Q: The target is the K-box domain of Agamous-like MADS-box protein TM6 from Vitis vinifera.

Target sequence: YERMQENLRKLKEINNKLRREIRQRMGEDLGDLSIEDLRGLEQKMDASLGLVRERKYHVIKTQTETYRKKVRNLEEQHGNLLLNFEAKCDD

Starting minibinder: SRALLKSYKAGAKAIANKYADLIANIQQPIADLDPGDDKARAELEKVLDELQKFGAKWHRLMKAMIKRLKAKVLAETGEAVPDDDDLNN

A model of the two together, with the target as the first chain:
Amino acid sequence: YERMQENLRKLKEINNKLRREIRQRMGEDLGDLSIEDLRGLEQKMDASLGLVRERKYHVIKTQTETYRKKVRNLEEQHGNLLLNFEAKCDD
Amino acid sequence: SRALLKSYKAGAKAIANKYADLIANIQQPIADLDPGDDKARAELEKVLDELQKFGAKWHRLMKAMIKRLKAKVLAETGEAVPDDDDLNN
Repeated sequence: YERMQENLRKLKEINNKLRREIRQRMGEDLGDLSIEDLRGLEQKMDASLGLVRERKYHVIKTQTETYRKKVRNLEEQHGNLLLNFEAKCDD
Repeated sequence: SRALLKSYKAGAKAIANKYADLIANIQQPIADLDPGDDKARAELEKVLDELQKFGAKWHRLMKAMIKRLKAKVLAETGEAVPDDDDLNN
């Protein structure tokens, strides 16, 4: 119990740090910014979002190989069922 | 021949259930994607589309085989098999 609460507290602190960084990247904590500064911040936010999406895409691409293998197994089971009964139906 | 029809229906139903399970399993990751995850969505939707097209082909071939087996039963017994095409979606 107490170790789980301490771990939860540490996770909340990490989450709060990330939230502050995200707000800064989204311009919430910025006071006096030029148009160049805002464009620079926007570019950094787009690059960071792109990296997260590329990592998610890579994980999902690996998952699709598993799905494709299952699809091939079903295709084989289907073909075997049809071939067996076509032969029996012709008798 | 009624035994052959019954055996085919059982095997066909088992495969149809596996198709439905796989379709449902692929749909959950698609539903969890954010609007900006276009590349990831395209990969999963490709697999789902392939599965759905294969399932449609399987369904047509399955119905044709059931029709052939019912005709075989009628030819051998003189009795038409009742209309309970539960796999006729």

All structures and binding outcomes here are computed predictions, not measurements.

The first variant carries K18G, G36D and W58A. Binder K18 touches target L74 and hydrogen-bonds to Q77, G36 grazes target R53, and W58 rests on target H78. True or false: these swaps weaken predicted binding.

A: False; predicted binding barely shifts, and the starting design remains the incumbent. G18 and A58 only brush their old partners, and D36 has no steady one. New contacts, including a hydrogen bond from binder Y19 to target E75, may offset the losses.

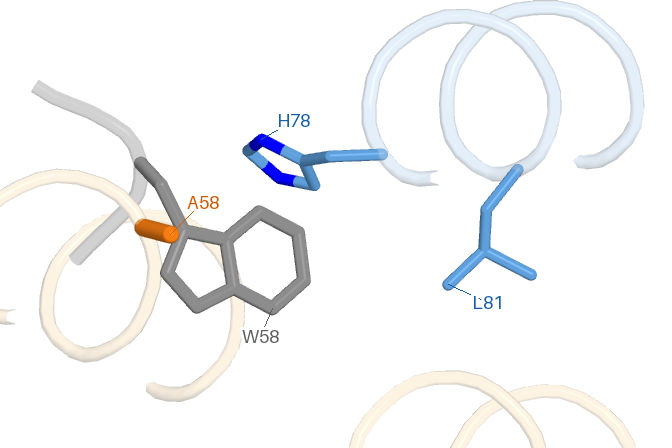
W58A beside target H78 and L81, with the old side chain gray, the new one orange and target residues blue. The close-ups each come from a single predicted structure, whose polar contacts are dashed; the discussion ignores those that don't recur across predictions.

Q: Binder S7 lies against target F85. Relative to the incumbent, is S7E modelled as tighter or looser?

A: Neither; predicted affinity is about the same, so the incumbent stays. E7 keeps that contact and adds a salt bridge to target K88, perhaps too exposed to water to contribute much.

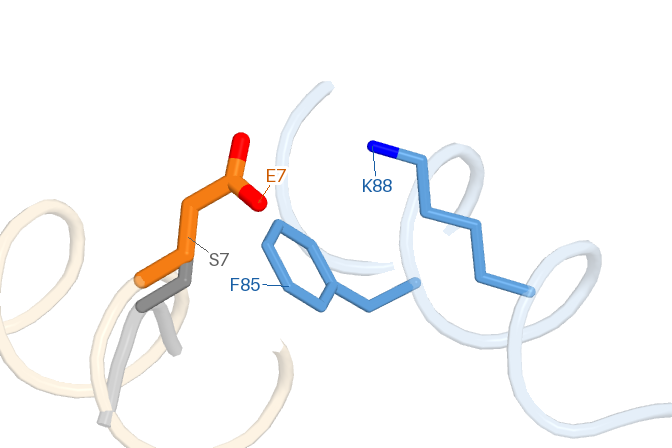
S7E beside target F85 and K88.

Q: Binder Y8 touches target L81, L82 and F85, I15 meets target H78 and L81, and K18 reaches target L74 and Q77. Do Y8K, I15H and K18Q compromise predicted binding?

A: Yes, severely. The binder cannot be placed reliably, so its new contacts are unknown. Putting charged or polar groups against a largely hydrophobic patch is a plausible cause.

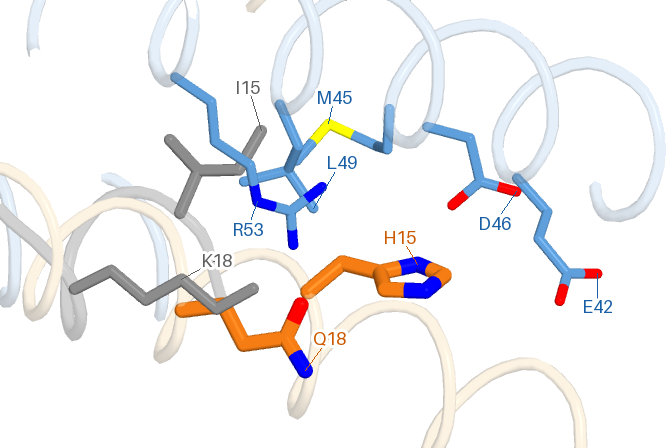
I15H and K18Q with target E42, M45, D46, L49 and R53, the old binder laid onto the new pose.

Q: Take K18S, K39D and E43D. Binder K18 meets target L74 and Q77, K39 forms a salt bridge with target E54, and both K39 and E43 touch target Y57. Would this variant be preferred over the incumbent?

A: Probably not; the predictions lean toward the incumbent. S18 keeps only target L74, D39 loses steady contact, and D43 pairs with target R68. That new salt bridge may not repay the lost polar contacts.

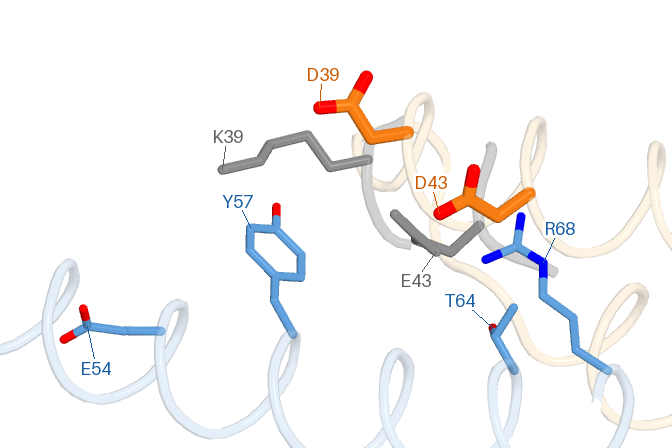
E43D and K39D with target E54, Y57, T64 and R68.

Q: Binder I15 sits on target H78 and L81, F54 on target E75, and W58 on target H78. Is binding lost with I15E, F54L and W58A?

A: Yes, predicted binding declines, and no trustworthy arrangement emerges. Burying a charge at position 15 could be costly, though the swaps are not separated here.

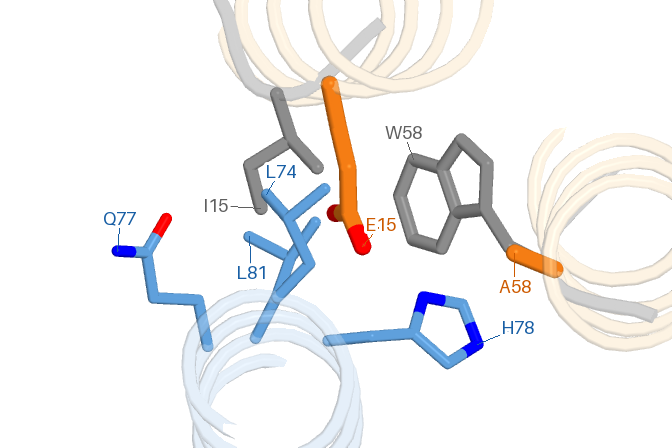
I15E and W58A with target L74, Q77, H78 and L81.

Q: Binder Y8 covers target L81, L82 and F85, K39 meets target E54 and Y57, and W58 touches target H78. Does a variant with Y8F, K39D and W58Q hold on more tightly?

A: Seemingly not; its modelled grip loosens. F8 and Q58 keep the same partners, while D39 loses both. Reversing the charge near target E54 may hurt, but the other swaps could share the blame.

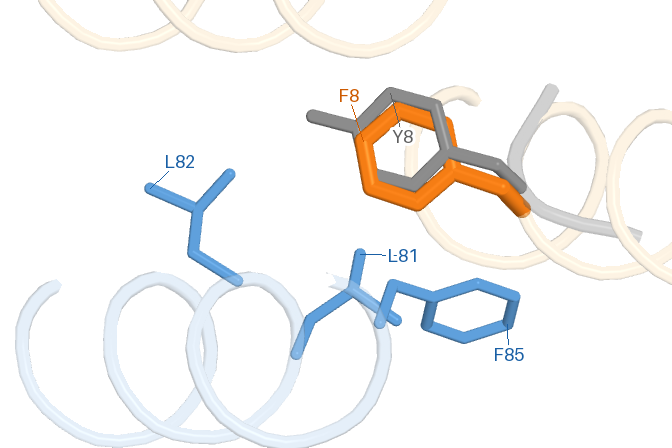
Y8F beside target L81, L82 and F85.

Q: Binder G36 skims target R53, E43 touches target Y57, and M65 lies against target F85 and E86. True or false: G36D, E43D and M65A make a weaker binder.

A: True, it is predicted to be far weaker, with no dependable placement. Alanine may be too short to supply methionine's hydrophobic contact, although neither aspartate is ruled out.

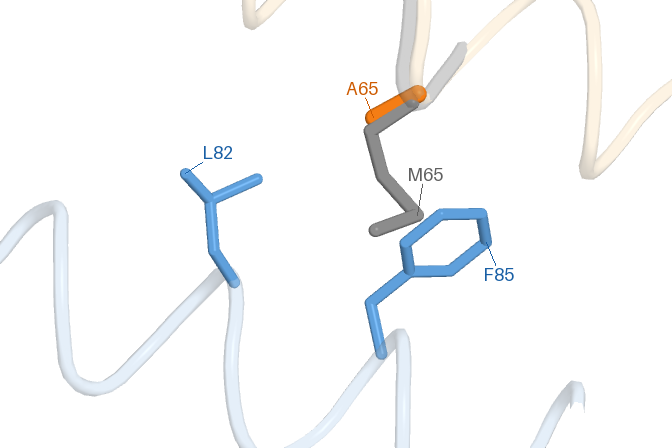
M65A with target L82 and F85, the old binder laid onto the new pose.

Q: Binder loop residue D37 forms salt bridges with target R53 and K56, F54 touches target E75, and binder R68 meets target C89 and pairs with D90. Do D37W, F54I and R68W make binding tighter or looser?

A: Much looser, by prediction, and the geometry is too uncertain to read. Tryptophan cannot form salt bridges, so anchors at both ends of the interface may be gone.

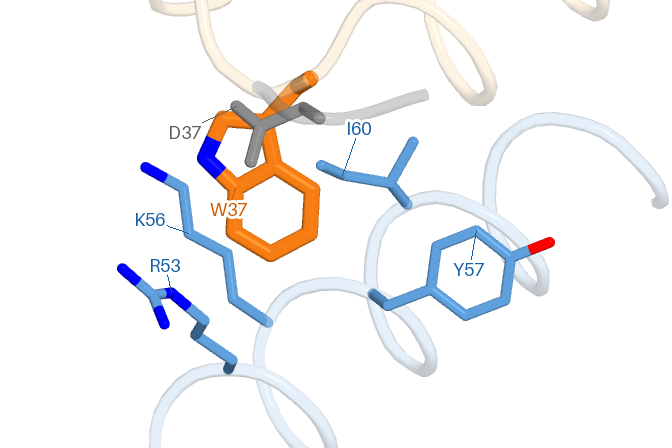
D37W with target R53, K56, Y57 and I60.

Q: Binder S7 touches target F85, I15 meets target H78 and L81, and M65 meets target F85 and E86. Do S7E, I15T and M65N compromise binding?

A: Yes, predicted binding falls sharply, leaving the contacts unresolved. Since S7E alone is about neutral, suspicion falls on trading two hydrophobic side chains for smaller, polar ones.

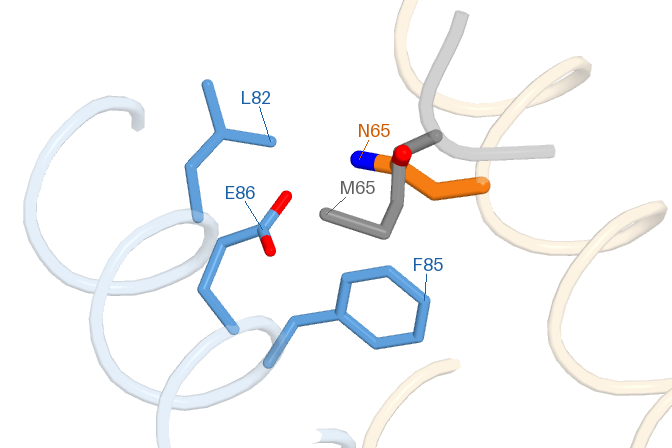
M65N with target L82, F85 and E86.

Q: Binder K39 engages target E54 and Y57, A40 sits against target Y57 and I60, and K46 has no steady partner. Would K39D, A40E and K46E be preferred over the incumbent?

A: No, the incumbent is expected to bind better. The variant's placement is unclear, but added negative charge near target E54, or crowding at position 40, could explain the decline.

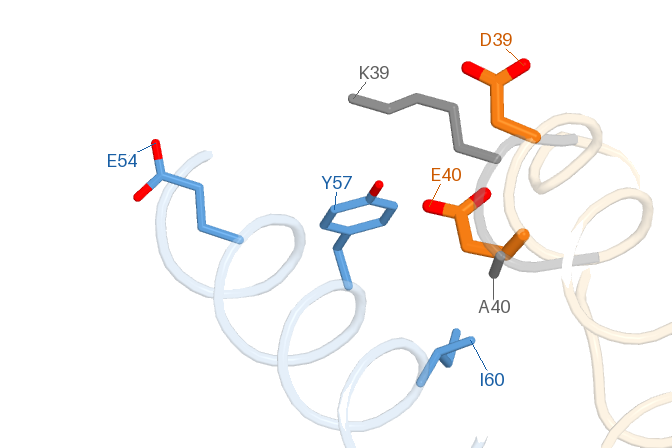
A40E and K39D with target E54, Y57 and I60.

Q: Binder P29 only grazes target Y67, E50 brushes target R68, and F54 rests on target E75. Is binding lost with P29S, E50R and F54L?

A: No, predicted binding is gained, and this variant becomes the incumbent. S29 hydrogen-bonds to target Q63 and Y67, R50 forms a salt bridge with target E75, and L54 still touches that glutamate. The added polar contacts may help, as may removing proline from the first helix, but no swap can be credited alone.

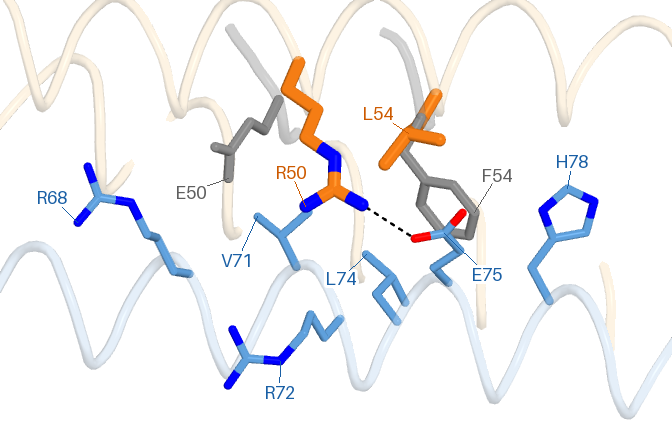
F54L and E50R with target R68, V71, R72, L74, E75 and H78.

Q: In this incumbent, binder V47 lies against target Y67 and R68. Does the V47W variant hold on more tightly?

A: Seemingly not; its predicted grip loosens slightly. W47 keeps both partners and adds target T64, but the binder's first helix loses contacts with target Q77, L81 and F85. The bulky ring may nudge the binder out of alignment.

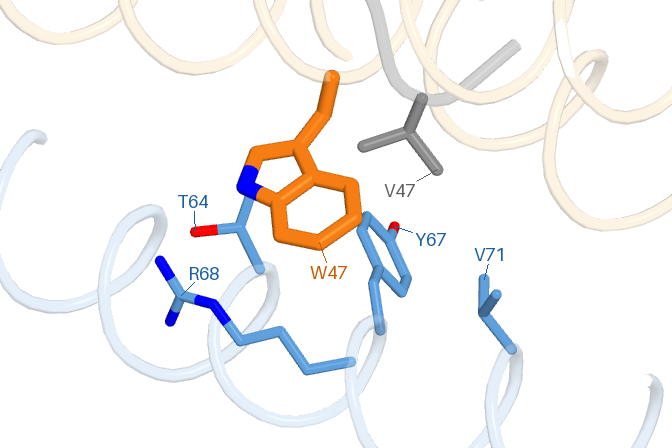
V47W with target T64, Y67, R68 and V71.

Q: Binder L4 touches target F85 and K88, K39 touches target Y57, and V47 meets target Y67 and R68. True or false: L4Y, K39Y and V47N weaken binding.

A: True, and by a large predicted margin. With no reliable model of the complex, contacts cannot explain it. Polar asparagine may suit valine's site poorly, or the tyrosines may not fit.

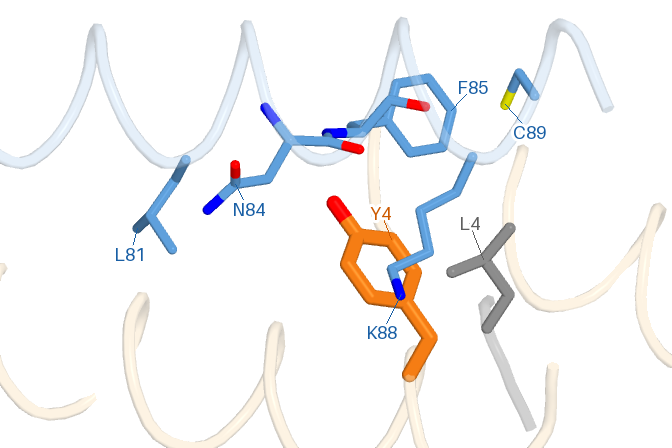
L4Y with target L81, N84, F85, K88 and C89.

Q: Binder K72 touches target C89 and hydrogen-bonds to its backbone. Is K72M tighter or looser than the incumbent?

A: Slightly looser in the predictions. M72 keeps the contact, but its side chain cannot donate that hydrogen bond, which may explain the dip. The binder's loop also picks up contacts near the target's N-terminus, so the effect may not be purely local.

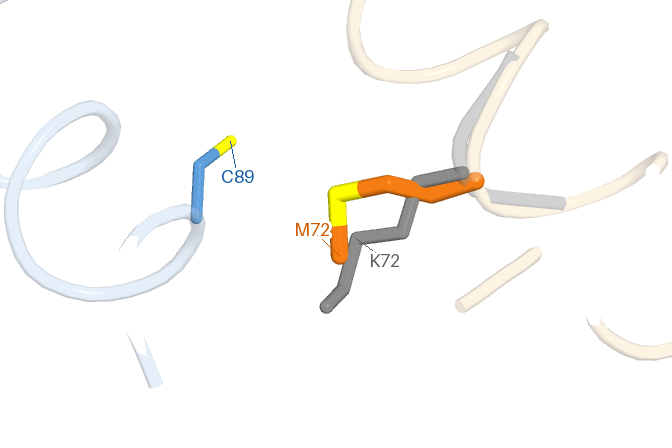
K72M with target C89, the old binder laid onto the new pose.

Q: Binder W58 rests on target H78. Does W58A on its own compromise binding?

A: No, it is a slight predicted improvement, and the swap joins the incumbent. A58 still touches target H78, and binder L61 and M62 now reach it too. Removing the large ring plausibly lets the second helix settle closer.

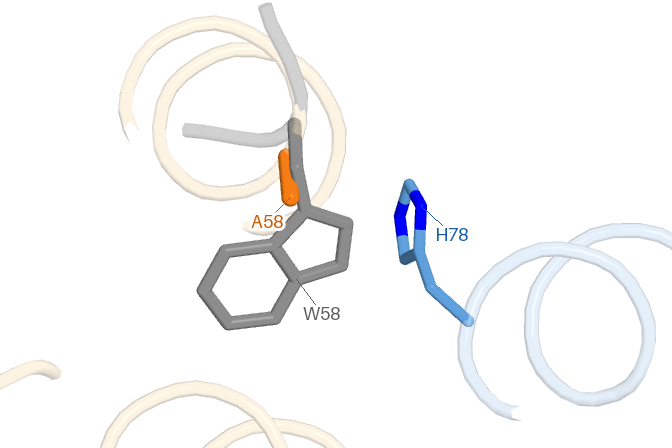
W58A beside target H78.

Q: Binder Y19 touches target L74, N25 makes a backbone hydrogen bond to target Y67, and M62 touches target H78. Would Y19I, N25A and M62D be preferred over the incumbent?

A: Yes, this variant is predicted to bind better, and all three swaps carry forward. D62 adds a hydrogen bond to target H78, A25 keeps the backbone bond, and I19 only skims target L74. A polar partner for histidine and alanine's preference for helices could both help, though neither effect is isolated.

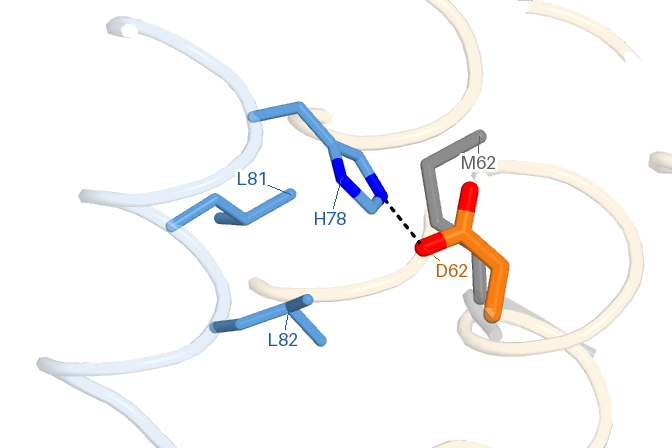
M62D with target H78, L81 and L82.

Q: Binder Y8 covers target L81, L82 and F85, I15 meets target Q77, H78 and L81, and K18 touches target L74. Is binding lost with Y8F, I15M and K18Q?

A: Probably; computed binding appears to decline, so the incumbent stays. F8 and Q18 keep their partners, while M15 trades target L81 for L74. Flexible methionine may fit less snugly than isoleucine, though losing tyrosine's hydroxyl or lysine's charge could also matter.

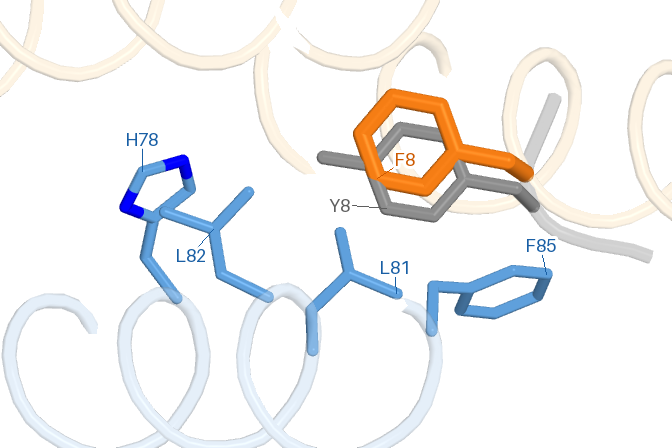
Y8F with target H78, L81, L82 and F85.

Q: Binder Y8 and I15 have those same partners, and R50 touches target V71 while forming a salt bridge with E75. Does a variant with Y8W, I15F and R50H hold on more tightly?

A: Seemingly not; its modelled grip loosens. W8 keeps its partners, F15 gives up target Q77 and L81 for L74, and H50 replaces the salt bridge with a hydrogen bond. Binder M65 also loses target L82 and F85. Crowding by larger rings and the lost charge pair are both plausible causes.

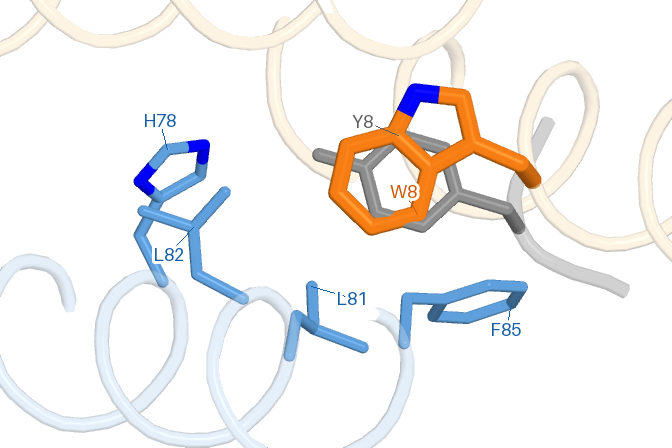
Y8W with target H78, L81, L82 and F85.

Q: Which design ranks highest overall?

A: The one combining P29S, E50R, F54L, W58A, Y19I, N25A and M62D. It is predicted to bind far better than the start, with moderate confidence in its interface.

Final sequence: SRALLKSYKAGAKAIANKIADLIAAIQQSIADLDPGDDKARAELEKVLDRLQKLGAKAHRLDKAMIKRLKAKVLAETGEAVPDDDDLNN

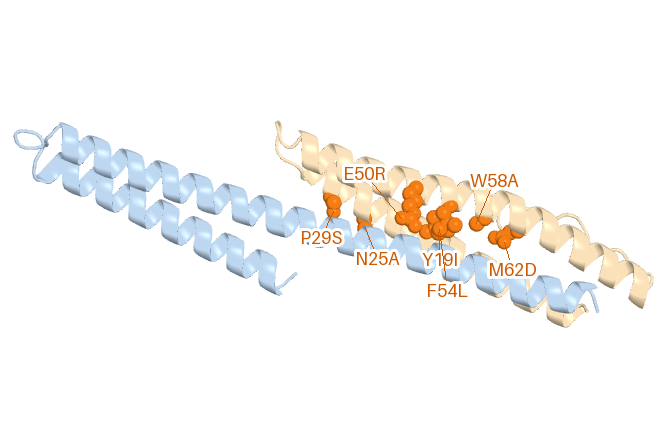
The whole final complex, target pale blue and binder pale orange, with side chains that differ from the start as orange spheres.

Q: What does this target want from a binder?

A: The predictions favor a hydrophobic stripe along the target helix. Binder L4, Y8, I15 and M65 cover the region around target L81, L82 and F85, while binder L22, I26, L44, V47 and L51 cover the region around target Y67 and V71.

They also favor polar partners alongside it: serine at binder 29 for target Q63 and Y67, arginine at 50 for target E75, and aspartate at 62 for target H78, with a small alanine nearby at 58. At the ends, binder D34 and D37 pair with target K56, and binder R68 pairs with target E86 and D90.

Tryptophan at binder 47 and methionine at 72 each carry a slight predicted cost. Variants that replace Y8 or I15, shorten M65, make position 39 acidic or put tryptophan at the end salt bridges also fare worse, though those warnings rest on grouped swaps.